Biochemist: Our target is a DUF5318 domain-containing protein from Actinomycetota, and the stretch we use may be just one domain of it. Target sequence: MSGDFSRSGNTSELASIDYLLAKKSLLREYKAGQIAKHELCDAHPDLIRAAKSIGMPSGELCEVCGSGDIVHVSYAFGPKLPSHGRCISGSDELARLRATVSQFTCYVVEVCPECHWNHLVRQF
The binder is a nanobody, numbered sequentially along its chain, as is the target. Starting binder sequence: QVQLQESGGGLVQPGGSLRLSCAASGDLSNLYIVGWYRQSPGKQRELVATISSDGSTKHVYSVKGRFTISRENAKNAWYLQMNSLKPEDTGVYYCHARFLFNLRSWGQGTQVTVSS

A model of the two together, with the target as the first chain:
Amino acid sequence: MSGDFSRSGNTSELASIDYLLAKKSLLREYKAGQIAKHELCDAHPDLIRAAKSIGMPSGELCEVCGSGDIVHVSYAFGPKLPSHGRCISGSDELARLRATVSQFTCYVVEVCPECHWNHLVRQF
Amino acid sequence: QVQLQESGGGLVQPGGSLRLSCAASGDLSNLYIVGWYRQSPGKQRELVATISSDGSTKHVYSVKGRFTISRENAKNAWYLQMNSLKPEDTGVYYCHARFLFNLRSWGQGTQVTVSS
């Protein structure tokens, strides 16, 4: 990709992966009846609690239930972090992680607090 | 990036057996539930069986008692033992991996044909 040698903006984008197409494909299969709602709406209770307490509003309604307000929650995973991930409550905590942990991946997850739909949005 | 590769499909007579294998490679750190789907001609893809990381299994009613899913975590592989095969089991079988946060990967599919 010629864009990966662009200035600072491309360096940031090469460090992140977007999952919008994967999400759209899964929702299409759900709406076509090929995957059941309970297979999609199974967010872990800890994720639901995080979504309700520190979820960042996305401005989008849930495409599965049609009524829930989608929020984003961020988790860090890495060899020196808990195996179930470390929930990141804000930019200050992310900055501290970057200063104290040499390797981690941050996952941004969308969650419907009402029907418990969840999907990865991006990672960096 | 995750890649899934099926093997073990083929032609078998009614009442026969086949064992499908799926080998997974790439970043598997968030692998959650694995399984098998199948697609018969003219029908939509359907779930056949799943196995969770804790060993819990699920089988669709039509294969219960005849098919057994298993998993070898050390080899990043899972298997579908198919016994007492019937013509209605004919189709393309896809291995399927589900990661945290609803990410999914599919194999390319392996043909299973049950015919006299």
């Amino acid at each position: 990709m010629s864009g990966d040698f662009s200035r600072s903006g491309n360096t940031s984008e090469l460090a992140s992966i977007d999952y919008l197409l994967a999400k759209k494909s899964l929702l299409r299969e759900y709406k076509a009846g090929q995957i059941a709602k309970h297979e999609l709406c199974d967010a872990h209770p800890d994720l639901i609690r995080a979504a309700k307490s520190i979820g960042m509003p996305s401005g989008e309604l849930c495409e599965v239930c049609g009524s829930g307000d989608i929020v984003h929650v961020s988790y860090a995973f890495g060899p020196k972090l808990p195996s179930h991930g470390r929930c990141i409550s804000g930019s200050d905590e992310l900055a501290r992680l970057r200063a104290t942990v040499s390797q981690f991946t941050c996952y941004v997850v969308e969650v419907c607090p009402e029907c418990h739909w969840n999907h990865l949005v991006r990672q960096f | 990036q995750v890649q899934l590769q099926e093997s073990g499909g083929g032609l078998v007579q009614p009442g026969g057996s086949l064992r499908l294998s799926c080998a997974a490679s790439g970043d598997l750190s968030n692998l959650y539930i694995v399984g098998w789907y199948r697609q018969s001609p003219g029908k939509q893809r359907e779930l056949v069986a799943t196995i969770s990381s804790d060993g819990s299994t699920k089988h669709v009613y039509s294969v219960k008692g005849r098919f057994t899913i298993s998993r070898e975590n050390a080899k990043n592989a899972w298997y579908l033992q198919m016994n007492s095969l019937k013509p209605e089991d004919t189709g393309v079988y896809y291995c399927h991996a589900r990661f945290l946060f609803n990410l999914r990967s599919w194999g390319q599919g392996t043909q299973v044909t049950v015919s006299s």
What does the site look like?

Structural biologist: It is a mostly greasy surface with a polar rim. Target helices supply Leu26, Glu39, Leu40 and Leu47; strands supply Phe77, Tyr107, Val109, Trp117, Asn118, His119 and Leu120; loops add Tyr19, Ile35 and Asp42. The binder meets it mainly through CDR3, residues 98 to 104, with Asn30 of CDR1 alongside. Both the structures and the verdicts we discuss are computed, and no laboratory has measured them.

Biochemist: Leu100 sits in CDR3 and packs on the target's Phe77. So if I introduce L100I, does binding go down?

Structural biologist: No, it is predicted to hold steady, so the working design stays as it is. Ile100 still packs on Phe77 and adds Tyr107. The likely reason is that one greasy side chain has replaced another of the same size.

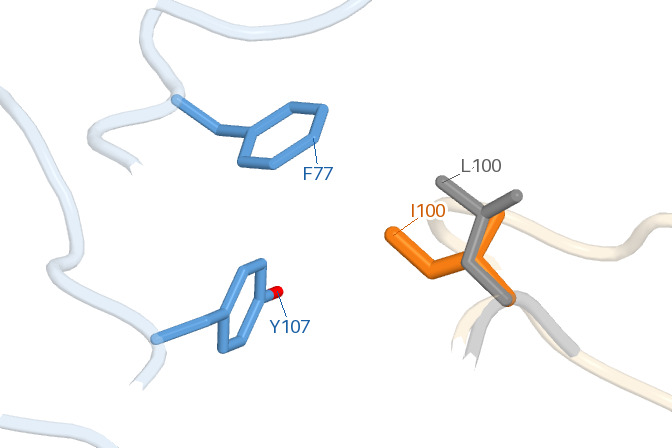
Close-up of L100I, with the old side chain in gray, the new one in orange and the target's Phe77 and Tyr107 in blue. The close-ups each come from a single predicted structure, whose polar contacts are dashed; a bond that most other predictions lack is treated as absent in the text.

Biochemist: At the far end of CDR3, Arg104 packs on the target's Leu26 and hydrogen-bonds to the backbone of Glu39. Is binding to the target worse or better with R104I?

Structural biologist: Worse, by prediction, and we don't keep it. Ile104 still covers Leu26, but the hydrogen bond to Glu39 is gone. Isoleucine has no polar group in its side chain to replace it, which probably explains the loss.

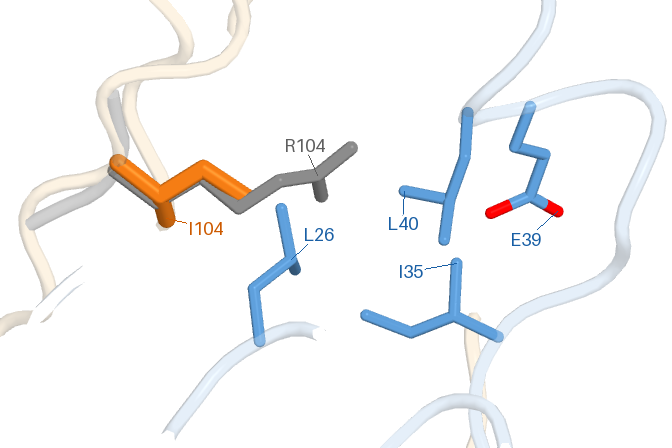
Close-up of R104I beside the target's Leu26, Ile35, Glu39 and Leu40.

Biochemist: Now CDR1, where Asn30 hydrogen-bonds to the target's Tyr107. If we make N30F, do we lose affinity?

Structural biologist: No, we are predicted to gain it, and N30F joins the working design. Phe30 gives up that hydrogen bond and packs on Phe77 and Tyr107 instead. The interface adjusts around it: Asn102 now also packs on Leu40, while Tyr37 loses its hydrogen bond to Glu39, and Leu100 and Phe101 leave Phe77. My inference is that an aromatic ring suits these two aromatic neighbors better than a small amide does.

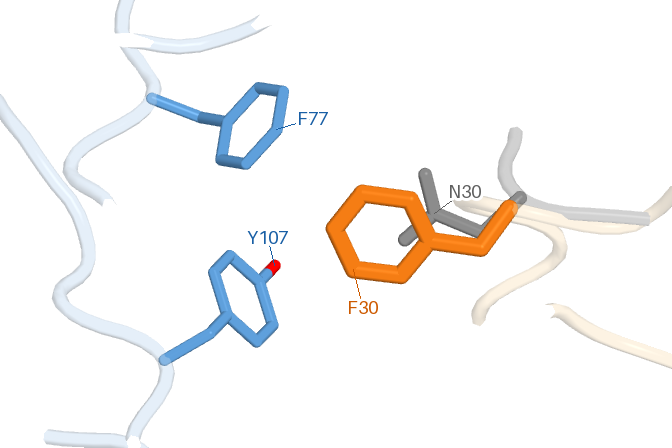
Close-up of N30F beside the target's Phe77 and Tyr107.

Biochemist: Asn102, in the middle of CDR3, packs on the target's Leu26, Leu40 and His119, and its side chain hydrogen-bonds to the backbone of Leu40 and Asn118. In a hypothetical where the working design acquires N102W, which direction would binding move?

Structural biologist: Sharply downward, according to the predictions, so Asn102 stays. The binder takes up a different pose, with Trp102 against Tyr75, Phe77, Tyr107, Val109 and Leu120. It makes plenty of greasy contact, but both asparagine hydrogen bonds are lost. The bulky indole probably can't fit where the small amide did.

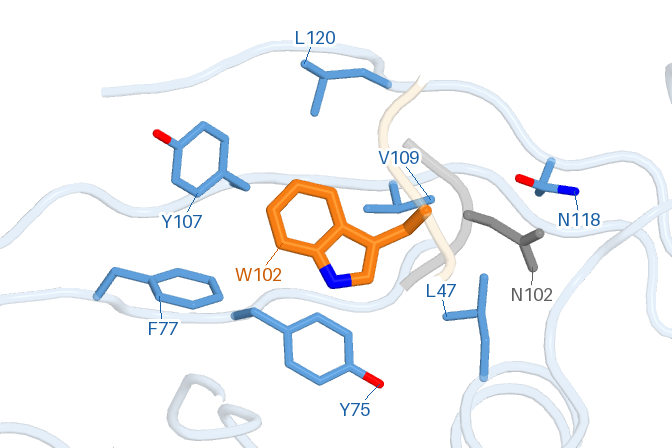
Close-up of N102W, the old binder laid onto the new pose, with the target's Leu47, Tyr75, Phe77, Tyr107, Val109, Asn118 and Leu120.

Biochemist: Back to position 30, where Phe30 now packs on Phe77 and Tyr107. How should the F30A variant be ranked against the working design in binding the target?

Structural biologist: Below it, as modelled, so Phe30 remains. Ala30 makes no lasting contact with the target. Phe101 picks up Tyr107, but Asn102 loses its packing on Leu40. A lone methyl group is probably too small to replace the ring.

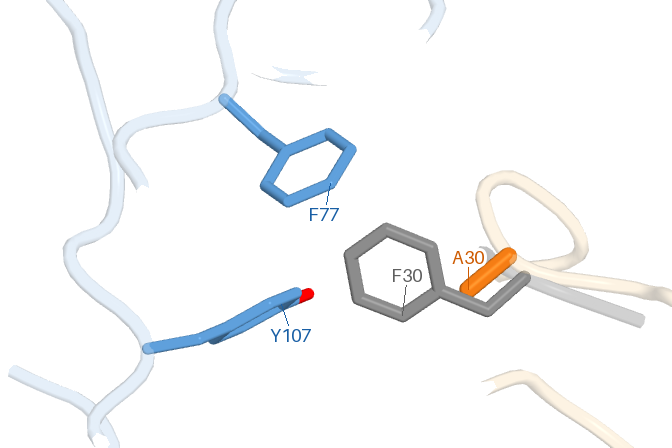
Close-up of F30A beside the target's Phe77 and Tyr107.

Biochemist: Phe101 of CDR3 packs on the target's Leu47, Val109, His119 and Leu120, and also pairs with Leu120 backbone to backbone. So if I introduce F101T, does binding go down?

Structural biologist: Yes, it is expected to drop a long way, and the working design is unchanged. The predictions no longer place the binder with any confidence, so there are no new contacts to interpret. Threonine is small and partly polar, and presumably can't fill this greasy patch.

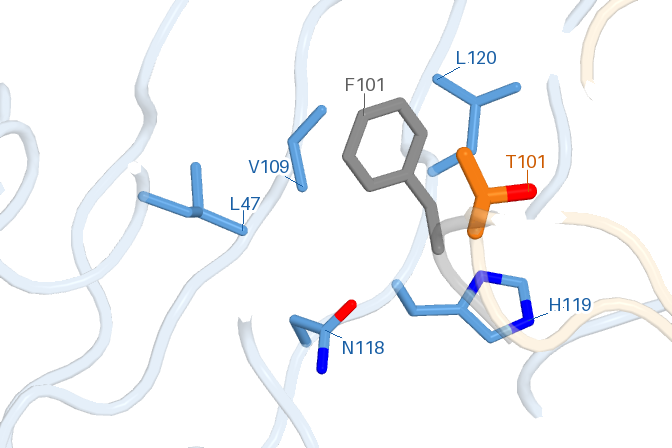
Close-up of F101T, the variant laid onto the earlier design's pose, with the target's Leu47, Val109, Asn118, His119 and Leu120.

Biochemist: What about a larger aromatic at position 30? Is binding to the target worse or better with F30W?

Structural biologist: Worse, the models suggest, so phenylalanine stays. Trp30 still packs on Phe77, but it now meets Tyr107 through a hydrogen bond instead of packing on it. The added bulk may cost some of the ring's fit between the two.

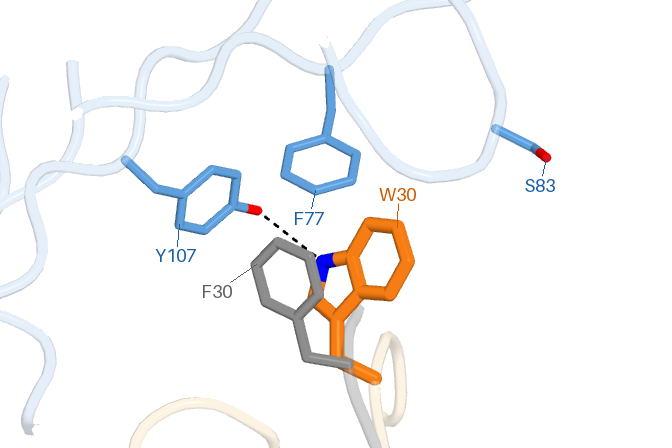
Close-up of F30W beside the target's Phe77, Ser83 and Tyr107.

Biochemist: Let's strip position 102 back to almost nothing. If we make N102G, do we lose affinity?

Structural biologist: Yes, predicted affinity falls heavily, and Asn102 is retained. The pose shifts, and only a hydrogen bond from the glycine's own backbone to Asn118 remains. Without a side chain, glycine can't supply the packing or the amide's hydrogen bonds, which is probably what hurts.

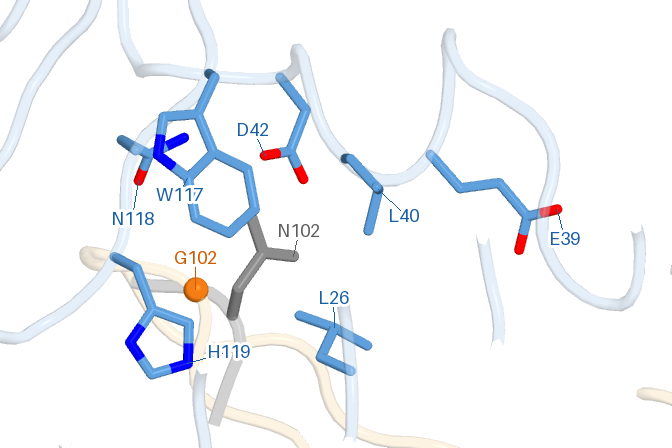
Close-up of N102G beside the target's Leu26, Glu39, Leu40, Asp42, Trp117, Asn118 and His119.

Biochemist: There is acid nearby, in Glu39 and Asp42. In a hypothetical where the working design acquires N102R, which direction would binding move?

Structural biologist: Steeply downward, in the computed view, so this one is dropped too. The binder has no trustworthy placement, and no contacts can be read for Arg102. A long, charged side chain is probably a poor substitute for a compact amide packed against two leucines.

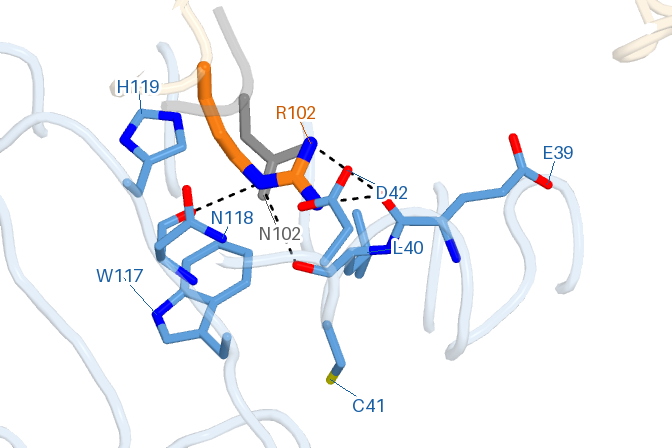
Close-up of N102R beside the target's Glu39, Leu40, Cys41, Asp42, Trp117, Asn118 and His119.

Biochemist: Arg98 opens this stretch of CDR3, with a salt bridge to the target's Asp42 and a hydrogen bond to the backbone of Glu39. How should the R98K variant be ranked against the working design in binding the target?

Structural biologist: Level with it, by prediction, so arginine simply stays. Lys98 loses the hydrogen bond to Glu39 but keeps the salt bridge. Retaining the positive charge opposite Asp42 seems to be enough.

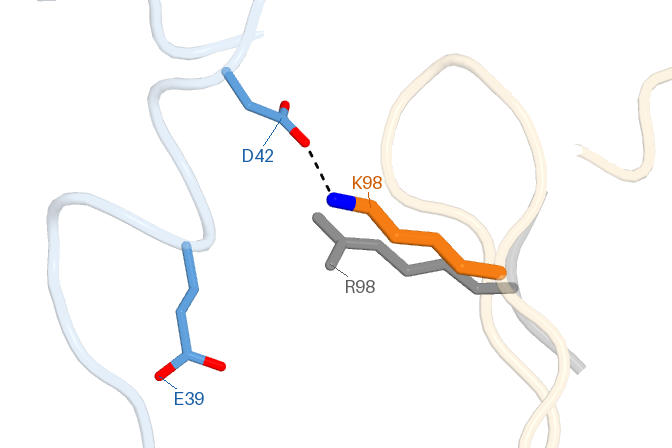
Close-up of R98K beside the target's Glu39 and Asp42.

Biochemist: Try the same swap at Arg104, which packs on Leu26 in the working design. So if I introduce R104K, does binding go down?

Structural biologist: Yes, a drop is predicted, and Arg104 stays. Lys104 only grazes Leu26 and Ile35. The charge is preserved, so the weaker packing is the likelier cause.

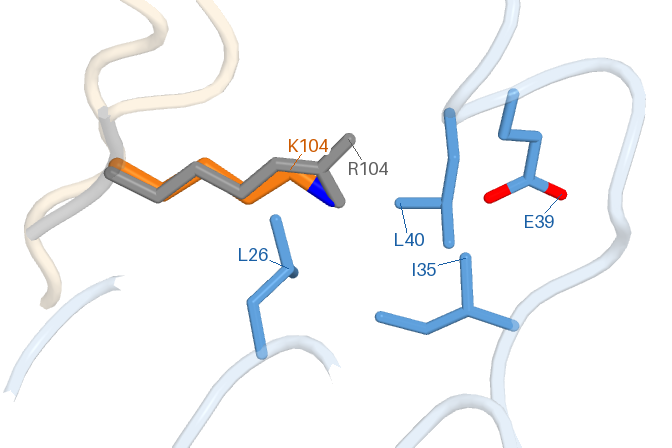
Close-up of R104K beside the target's Leu26, Ile35, Glu39 and Leu40.

Biochemist: And a neutral, polar side chain there? Is binding to the target worse or better with R104Q?

Structural biologist: Worse again, as computed, so the working design keeps its arginine. Gln104 holds no steady contact with the target. It is shorter than arginine, which may be why it loses Leu26.

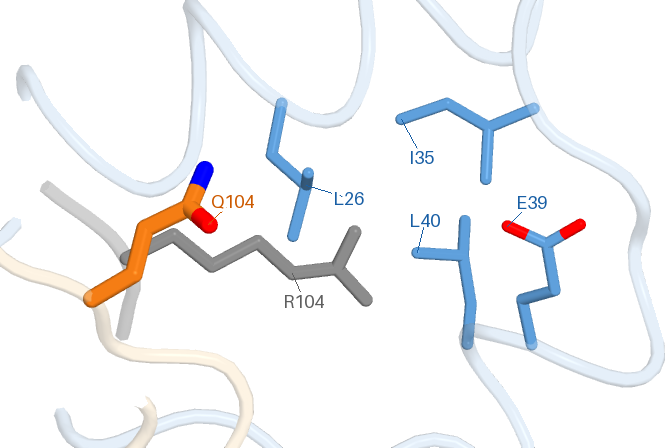
Close-up of R104Q beside the target's Leu26, Ile35, Glu39 and Leu40.

Biochemist: Return to Phe101, on its greasy patch. If we make F101W, do we lose affinity?

Structural biologist: No, a gain is predicted, and F101W is carried forward alongside N30F. Trp101 keeps Val109, His119, Leu120 and the backbone pairing with Leu120. It trades Leu47 for Tyr107. A larger aromatic surface probably suits this mix of greasy and aromatic neighbors.

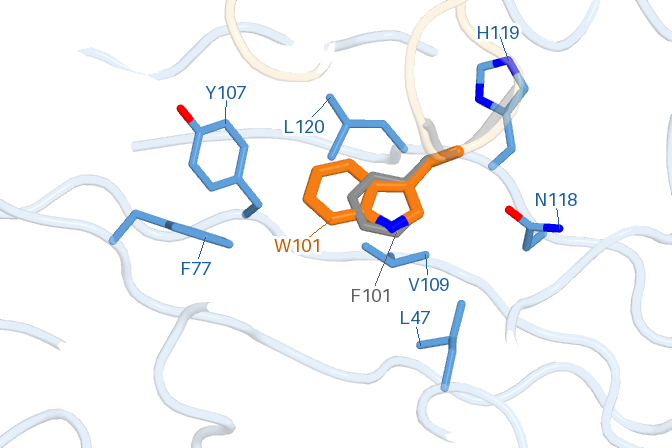
Close-up of F101W beside the target's Leu47, Phe77, Tyr107, Val109, Asn118, His119 and Leu120.

Biochemist: Leu100 no longer has a steady contact with the target. In a hypothetical where the working design acquires L100R, which direction would binding move?

Structural biologist: Probably nowhere; the prediction is flat, and leucine stays. Arg100 makes only slight contact with Phe77. With so little resting on this position, even a change from greasy to charged appears to matter little.

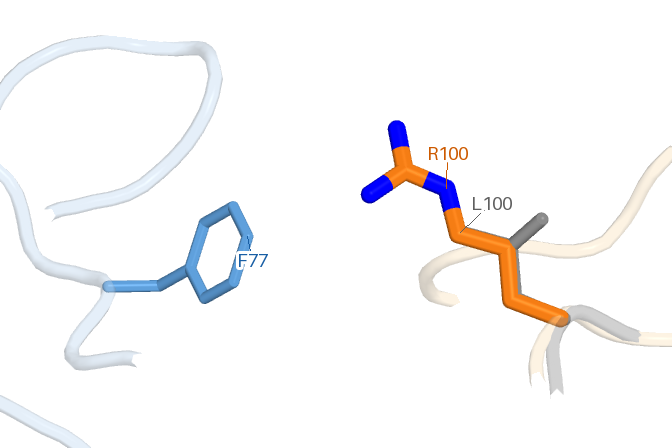
Close-up of L100R beside the target's Phe77.

Biochemist: Arg98 still has its salt bridge to Asp42. How should the R98Y variant be ranked against the working design in binding the target?

Structural biologist: Far below it, the predictions say, so Arg98 is kept. The binder can't be placed reliably. Tyrosine carries no positive charge to pair with Asp42, and that is the probable reason.

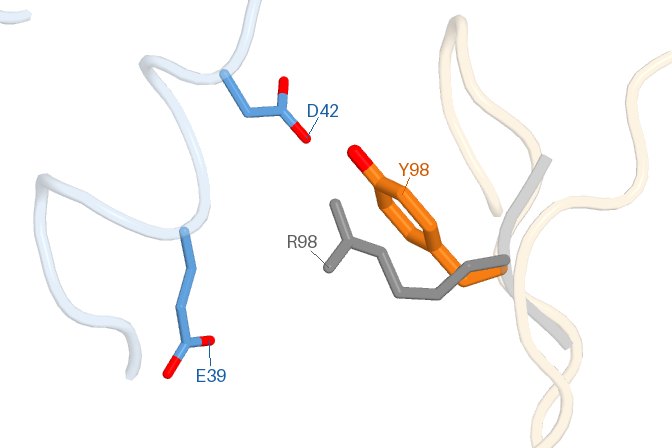
Close-up of R98Y, the variant laid onto the earlier design's pose, with the target's Glu39 and Asp42.

Biochemist: Position 30 once more, with a ring plus a hydroxyl. So if I introduce F30Y, does binding go down?

Structural biologist: Yes, it is predicted to fall, and Phe30 stays. Yet Tyr30 packs on the same Phe77 and Tyr107, so the contacts don't explain the result.

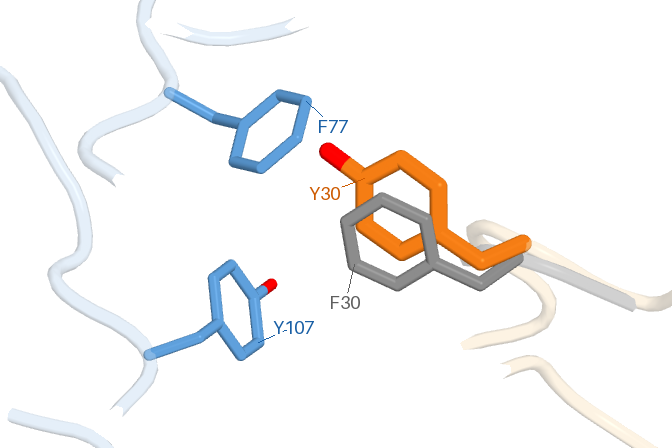
Close-up of F30Y beside the target's Phe77 and Tyr107.

Biochemist: Where does that leave us?

Structural biologist: The best design is the start plus N30F + F101W. It is predicted to bind better than the start, though confidence in its interface is only moderate. Final binder sequence: QVQLQESGGGLVQPGGSLRLSCAASGDLSFLYIVGWYRQSPGKQRELVATISSDGSTKHVYSVKGRFTISRENAKNAWYLQMNSLKPEDTGVYYCHARFLWNLRSWGQGTQVTVSS

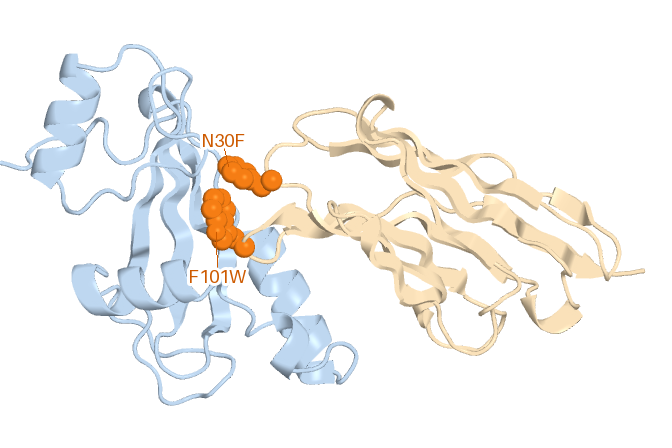
The whole final complex, with the target in pale blue, the binder in pale orange and the side chains that differ from the start as orange spheres.

Biochemist: So what does this target want from a binder?

Structural biologist: The predictions favor phenylalanine at position 30, against Phe77 and Tyr107; asparagine, alanine, tryptophan and tyrosine all rank lower. Position 101 wants a large aromatic, tryptophan over phenylalanine, and small threonine should be avoided. Position 102 is the strictest: keep asparagine, whose compact amide both packs and hydrogen-bonds, since tryptophan, glycine and arginine all do badly. Position 98 needs a positive charge facing Asp42, from arginine or lysine, and not tyrosine. Position 104 favors arginine. Isoleucine keeps the Leu26 contact and lysine keeps the charge, yet both rank lower, as does glutamine, so neither feature alone seems sufficient. Position 100 is forgiving, with leucine, isoleucine and arginine about equal, so it offers room for changes made for other reasons.